Client: Which surface does this minibinder cover? The target is a bacterial AMP-activated protein kinase glycogen-binding domain-containing protein, possibly just one domain of it.

Target: MKSLMLIMLLLAALSGCASRHYVEQKTDSLVFSLQLAKATRVQFSSSTDNFVLHDTVKNSSGIWQLTVPLRSELKYFYIVDGSVYLPECRLKETDDFGSENCLYQP

Starting binder: NDEEEDKKILKIFYEIKEFLKKLRQKVVKGEADKDILTILEKITEFLIEIAKKFSLSEEAKILINKLFIQILKIESKLSQ

The predicted pose of the binder on its target:
């Protein structure tokens, strides 16, 4: 019983390390993806158009996606069900207000 | 005139920017209370009324959007 519980706890901890966020570079665009199957609304905001909010679209795999024009640098964040969400992105920057955004650079 | 009006609007928006920067610092330090949500709601209502009543310059449009975004970010942090 104790050994099985320990194995279950270790498996749960390993599952928590899985990436939920990624960005794919296409020829002339960037595809932003966020894996949150239980979310009911995911919005994206970026420096592409001065942080206008855009709805993303959930695919059949529970991944929320949005395509934007290719940029050499882009600042962004998500809104998940009305709350600001900053995923585990590789780079971050701090804005004029002292809040963080994810920073995309190739 | 339109130029004088724009300068007054921009000055107000920059003053709100500085206020929100200080308010965010209080929230980060855990010094915020429930009155902050009411203050943010009133600022939001004020900004919406300005945008309805006046034709905003491009600079004012960019700035007011940054103010709305930061209000949203502060509200989100308070709910954590």
């Amino acid at each position: 019983m104790k050994s099985l519980m320990l194995i279950m706890l270790l498996l749960a901890a390993l599952s928590g390390c899985a990436s939920r966020h990624y960005v794919e570079q296409k020829t002339d665009s960037l595809v932003f993806s966020l894996q949150l199957a239980k979310a009911t609304r995911v919005q994206f905001s970026s420096s592409t158009d001065n942080f206008v909010l855009h709805d993303t679209v959930k695919n059949s795999s529970g991944i929320w996606q949005l395509t934007v024009p290719l940029r050499s640098e882009l600042k962004y964040f998500y809104i998940v069900d009305g709350s600001v969400y900053l995923p585990e992105c590789r780079l971050k920057e701090t804005d004029d207000f002292g809040s963080e955004n994810c920073l995309y650079q190739p | 005139n339109d130029e004088e009006e724009d300068k007054k609007i921009l000055k107000i928006f920059y003053e709100i920017k500085e206020f929100l920067k200080k308010l965010r610092q209080k929230v980060v330090k855990g010094e915020a209370d429930k009155d902050i949500l009411t203050i943010l709601e009133k600022i939001t209502e004020f900004l919406i009324e300005i945008a309805k009543k006046f034709s905003l310059s491009e600079e004012a449009k960019i700035l007011i959007n940054k103010l709305f975004i930061q209000i949203l970010k502060i509200e989100s942090k308070l709910s954590q």

Consultant: It covers several strands and neighbouring loops, including the target's Asn50, Phe77, Val84, Asp95 and Phe97, using its first and third helices. All the structures and binding effects we discuss are computed, not measured.

Client: With the starting design as the reference, what does K73D do? The binder's Lys73, in helix 3, touches target Phe77, forms a salt bridge with Asp95 and hydrogen-bonds to Ser99 and Asn101.

Consultant: That swap is predicted to be very harmful. The candidate has no reliable placement on the target. Aspartate is probably too short for those partners, and its charge would repel Asp95.

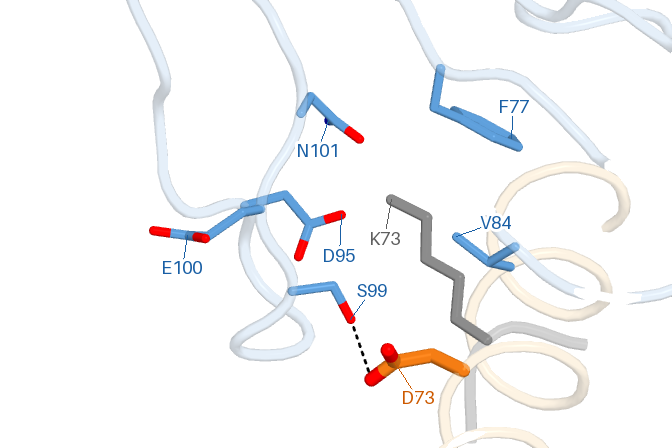
K73D, with the old side chain gray, the new one orange, and target residues including Phe77, Asp95, Ser99 and Asn101 blue. Throughout, dashed lines are the polar contacts of just the one model drawn; the description keeps to bonds found in a majority of the models.

Client: And Q70M? Gln70, on the same helix, lies against target Phe97 and hydrogen-bonds to Ser99.

Consultant: This candidate is a poorer predicted binder. Methionine keeps the ring contact but loses the hydrogen bond, which may account for the drop.

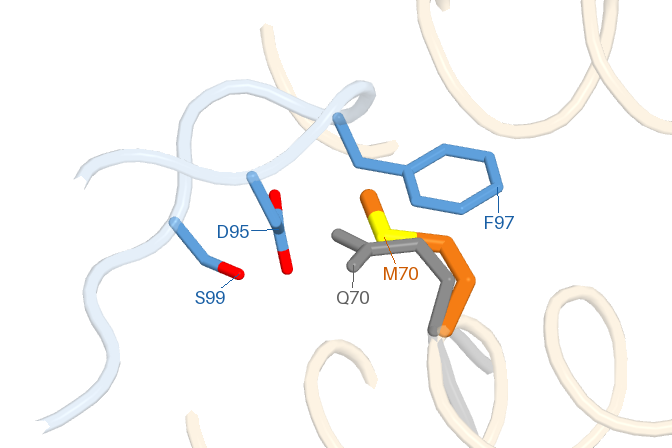
Q70M beside target Asp95, Phe97 and Ser99.

Client: Leu67 in helix 3 also rests on target Phe97. What about L67K?

Consultant: It makes a far poorer predicted binder, with no dependable bound arrangement. The likely cost is burying a charge where leucine offers the ring a nonpolar surface.

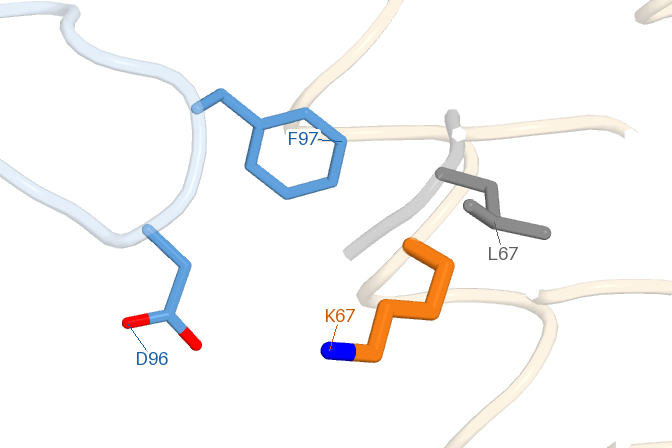
L67K laid onto the earlier design's pose, with target Asp96 and Phe97.

Client: How does S76A fare? Ser76 in helix 3 touches target Val84 and hydrogen-bonds to its backbone.

Consultant: The swap is predicted to be harmful. Alanine still meets Val84 but lacks the hydroxyl for that bond, which may help seat the helix. Binder Leu72 also loses target Ile79, and binder Arg24 loses target Phe97.

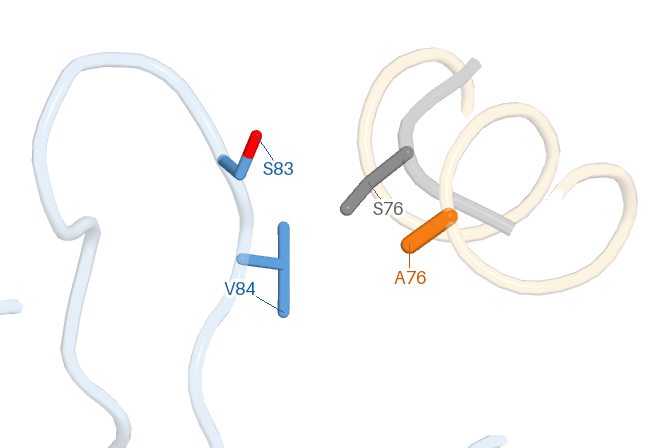
S76A near target Ser83 and Val84.

Client: What happens with L72N? The binder's Leu72 nestles against target Ile79 and Val84.

Consultant: The result is a much poorer predicted binder whose position on the target is uncertain. A polar amide presumably suits those two hydrophobic side chains badly.

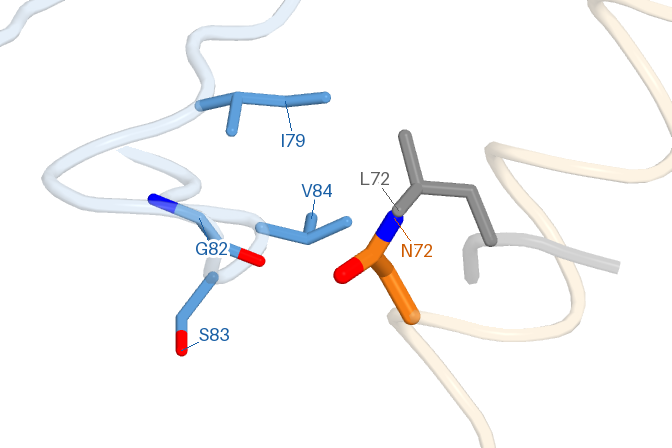
L72N with target Ile79, Gly82, Ser83 and Val84.

Client: In helix 1, Lys17 touches target Asp96 and Phe97, forming a salt bridge with the aspartate. What of K17R?

Consultant: It is predicted to be harmless, with no gain, so the reference stays. Arginine keeps only Phe97, while binder Lys21 takes over the salt bridge, perhaps compensating. Binder Arg24 trades packing against target Gly98 for a bond to the Phe97 backbone, and binder Leu72 loses target Ile79.

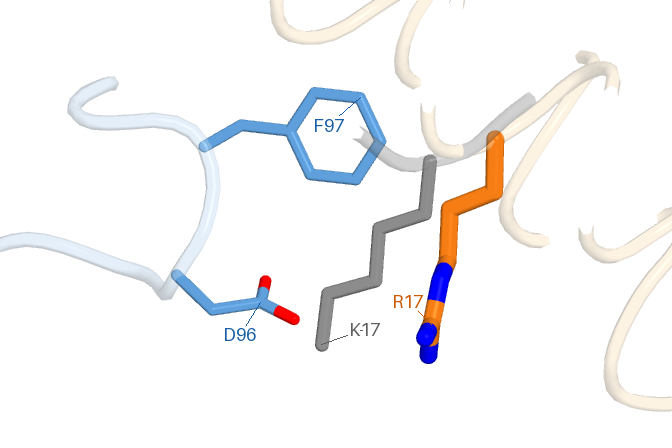
K17R beside target Asp96 and Phe97.

Client: And R24K? Arg24 in helix 1 lies along target Phe97, Gly98 and Ser99, hydrogen-bonding to the Gly98 backbone.

Consultant: That one is predicted to be harmful. Lysine bonds to the backbones of Phe97 and Gly98 but loses the packing, and binder Lys73 now touches target Ser99 without its hydrogen bond. Arginine's broad, flat end seems to offer more than charge alone.

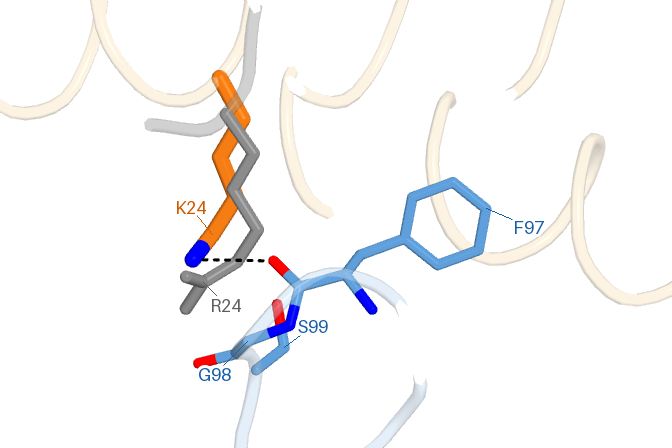
R24K against target Phe97, Gly98 and Ser99.

Client: Asn65 in helix 3 hydrogen-bonds to the backbone of target Asn50. What does N65R do?

Consultant: It gives a better predicted binder, which becomes the reference. Arginine keeps the bond and reaches target Val52. Binder Ile69 gains target Phe51, though binder Arg24 slips off target Phe97. The longer side chain probably helps by covering more of the Asn50 loop.

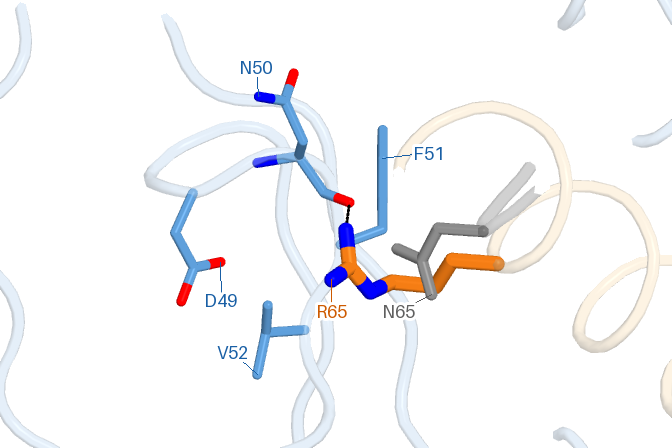
N65R with target Asp49, Asn50, Phe51 and Val52.

Client: What about K66L next door? The binder's Lys66 only grazes target Phe97.

Consultant: This swap is predicted to be helpful and joins N65R in the reference. Leucine settles against target Phe51, while binder Lys17 loses its packing against target Asp96 but keeps the salt bridge. A nonpolar side chain likely suits these aromatic surroundings better than a charged one.

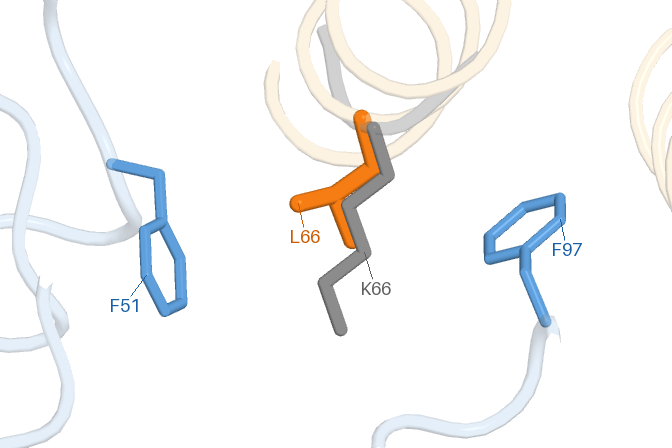
K66L near target Phe51 and Phe97.

Client: How about Q70I? In this reference, binder Gln70 simply leans on target Phe97.

Consultant: The candidate is a poorer predicted binder. Isoleucine still touches Phe97, a contact that binder Arg24 regains and binder Leu20 loses. With no Ser99 bond to lose here, that bond cannot explain both swaps at this position. Glutamine's shape or polarity may fit better.

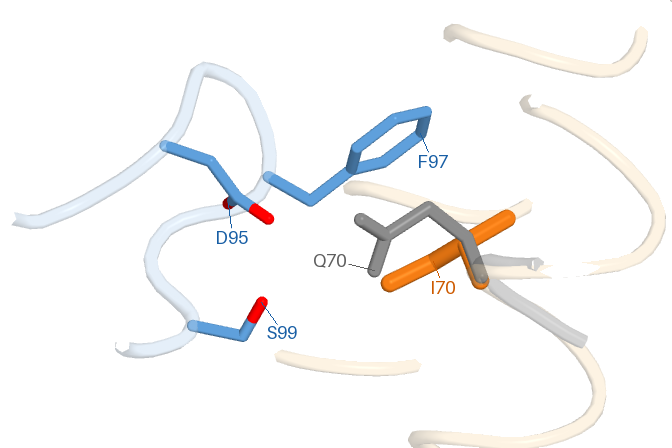
Q70I beside target Asp95, Phe97 and Ser99.

Client: And K73A? Binder Lys73 now touches target Val84 as well as Phe77, and keeps its links to Asp95, Ser99 and Asn101.

Consultant: It is predicted to be severely harmful, and no convincing complex emerges. Alanine adds no opposing charge, which suggests that losing lysine's reach and polar bonds is damaging even without repulsion.

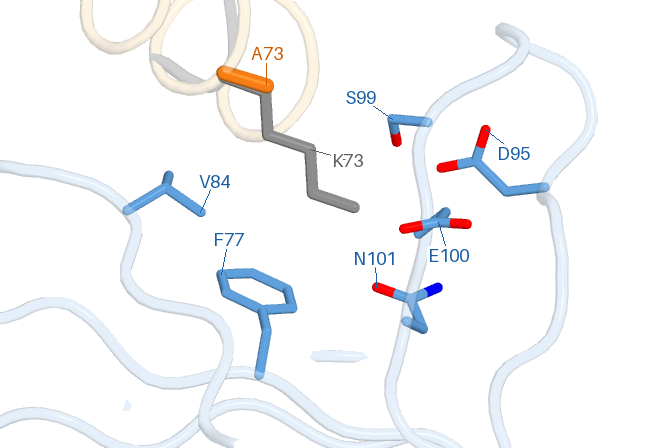
K73A laid onto the earlier design's pose, with target residues including Phe77, Asp95, Ser99 and Asn101.

Client: Ile62 in helix 3 sits against target Asn50. What comes of I62F?

Consultant: A poorer predicted binder. Phenylalanine still meets Asn50, but binder Leu66 loses target Phe51, while binder Arg24 regains target Phe97. The bulkier ring may disturb the packing a helical turn away.

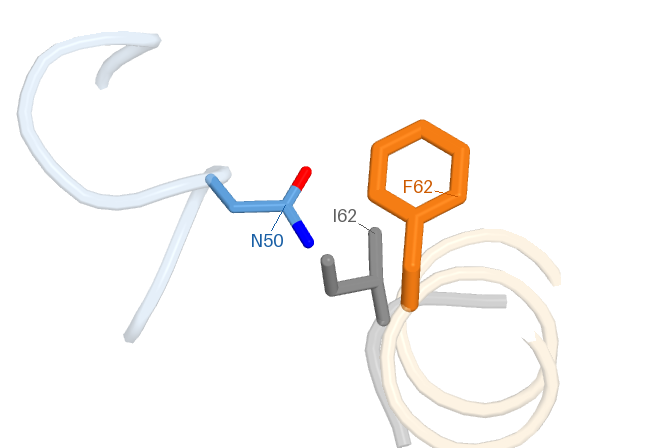
I62F next to target Asn50.

Client: What does S76T do, given binder Ser76's contact with target Val84 and its bond to that backbone?

Consultant: It is predicted to be helpful, so the reference now carries N65R/K66L/S76T. Threonine keeps both interactions, although binder Ile69 loses target Phe51. The contacts don't explain the gain; the extra methyl might steady the hydroxyl or fill a little space.

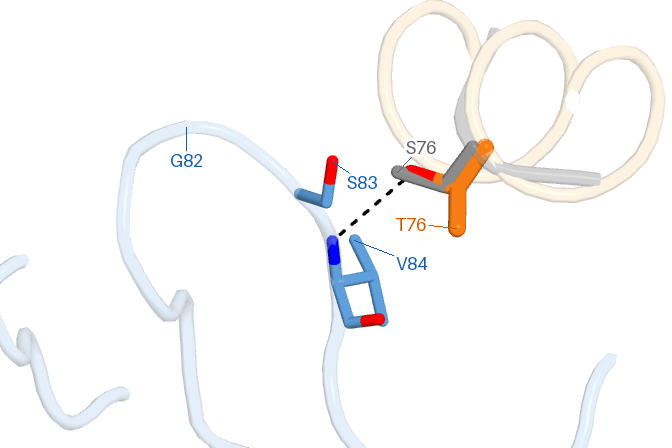
S76T with target Gly82, Ser83 and Val84.

Client: And S79A? Ser79, near the end of helix 3, makes no lasting contact with the target.

Consultant: The swap is predicted to be harmless but is not kept. Alanine makes no steady contact either, probably leaving the interface as it is.

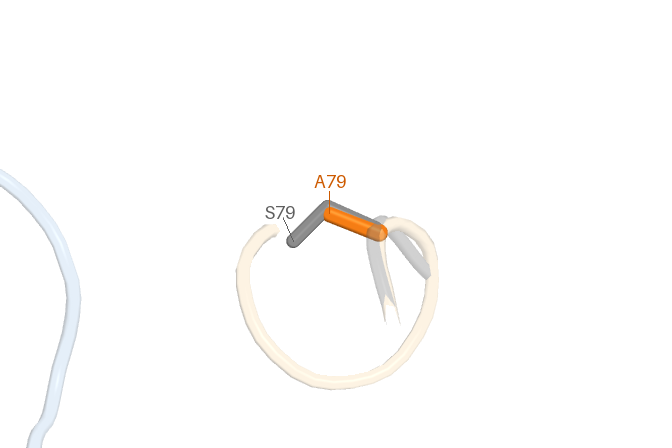
S79A, with no target residue close enough to draw.

Client: What about K22I in helix 1, where Lys22 has no regular partner on the target?

Consultant: This candidate is neither a better nor a poorer predicted binder, and the reference stands. Isoleucine finds no partner, so its hydrophobic surface apparently adds nothing.

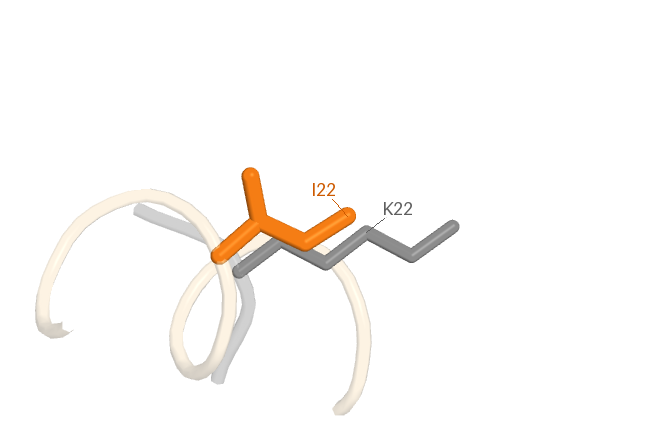
K22I, with no target residue in drawing range.

Client: Phe46 in helix 2 has no consistent target contact. How does F46L fare?

Consultant: It is predicted to be harmless, and is left out. Leucine doesn't engage the target, and the binder seems to tolerate the smaller hydrophobic residue.

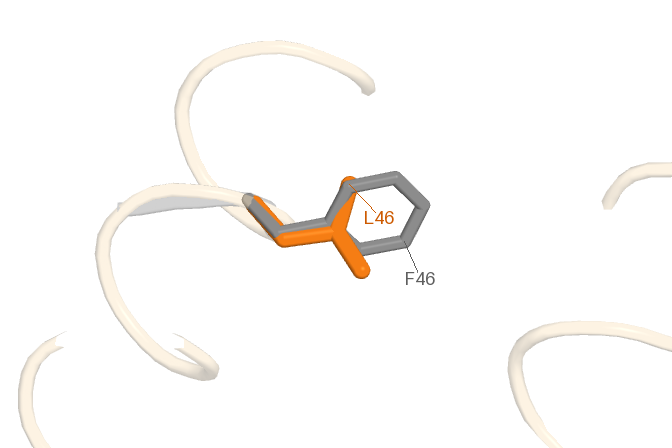
F46L, with no target residue near enough to show.

Client: And T44G? Thr44, also in helix 2, holds no steady contact with the target.

Consultant: Predicted binding is about the same, so threonine stays. Glycine gains no contact, and although it can loosen a helix, no such cost is evident here.

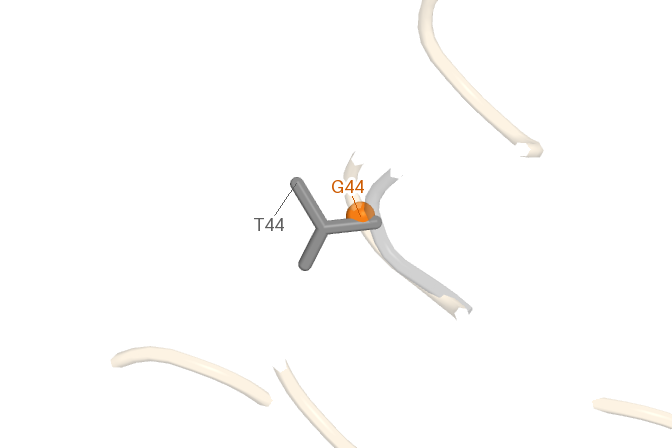
T44G, with the target too distant to draw.

Client: What of T38R on that helix? Thr38 likewise lacks a stable target partner.

Consultant: The swap is predicted to be harmless, leaving the reference unchanged. Arginine picks up no lasting contact, presumably because it lies too far from the interface.

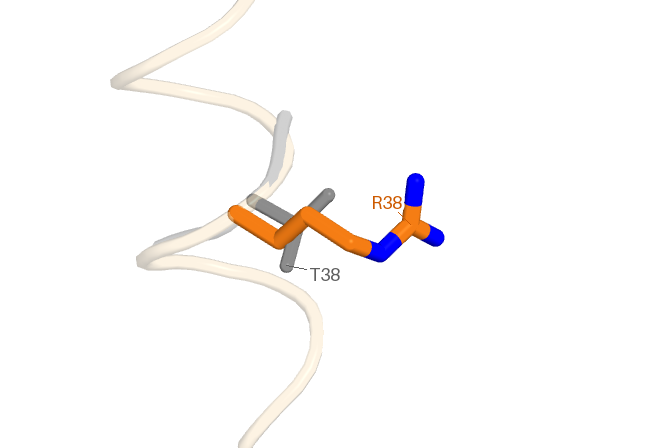
T38R, with no target residue close enough to appear.

Client: What does R65Q do? Binder Arg65 bonds to the backbone of target Asn50 and touches Val52.

Consultant: It yields a poorer predicted binder. Glutamine keeps Val52 but bonds to the backbone of target Phe51 instead. Binder Arg24 gives up target Gly98 and regains Phe97, which binder Leu20 loses. Binder Gln70 gains a bond to target Asp95, and binder Lys73 adds packing against target Ser99. The shorter side chain may shift the whole binder into a less favorable fit.

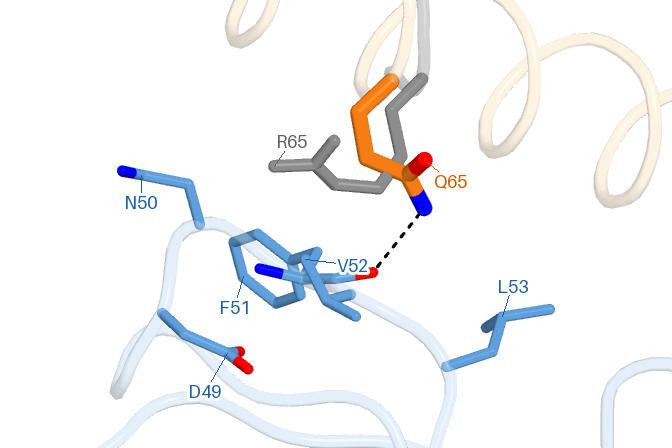
R65Q with the target loop from Asp49 to Leu53.

Client: Which design comes out best overall?

Consultant: N65R/K66L/S76T, a far better predicted binder than the start, with a confidently modelled interface.

Final binder: NDEEEDKKILKIFYEIKEFLKKLRQKVVKGEADKDILTILEKITEFLIEIAKKFSLSEEAKILIRLLFIQILKIETKLSQ

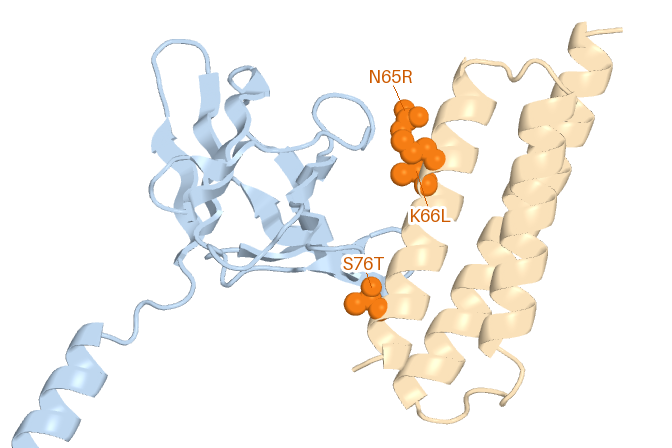
The final complex, with the target pale blue, the binder pale orange and the N65R/K66L/S76T side chains as orange spheres.

Client: So what does this target want from a binder?

Consultant: The predictions most strongly favor three anchors on helix 3: lysine at 73 for target Asp95, Ser99 and Asn101, leucine at 67 for target Phe97, and leucine at 72 for target Ile79 and Val84.

Around them, they favor arginine at binder position 65 and leucine at 66 for the target's Asn50 to Val52 loop. Binder position 76 does best with a hydroxyl, preferably threonine's, for the target's Val84 backbone. Helix 1 suits the target's Phe97 loop with arginine at 24 and either lysine or arginine at 17.

In the binder, they argue against short acidic or neutral residues at 73, polar replacements for the two anchor leucines, hydrophobic replacements for Gln70, a bulky ring in place of Ile62, and shortening Arg24 or Arg65. Swaps away from the interface make little predicted difference.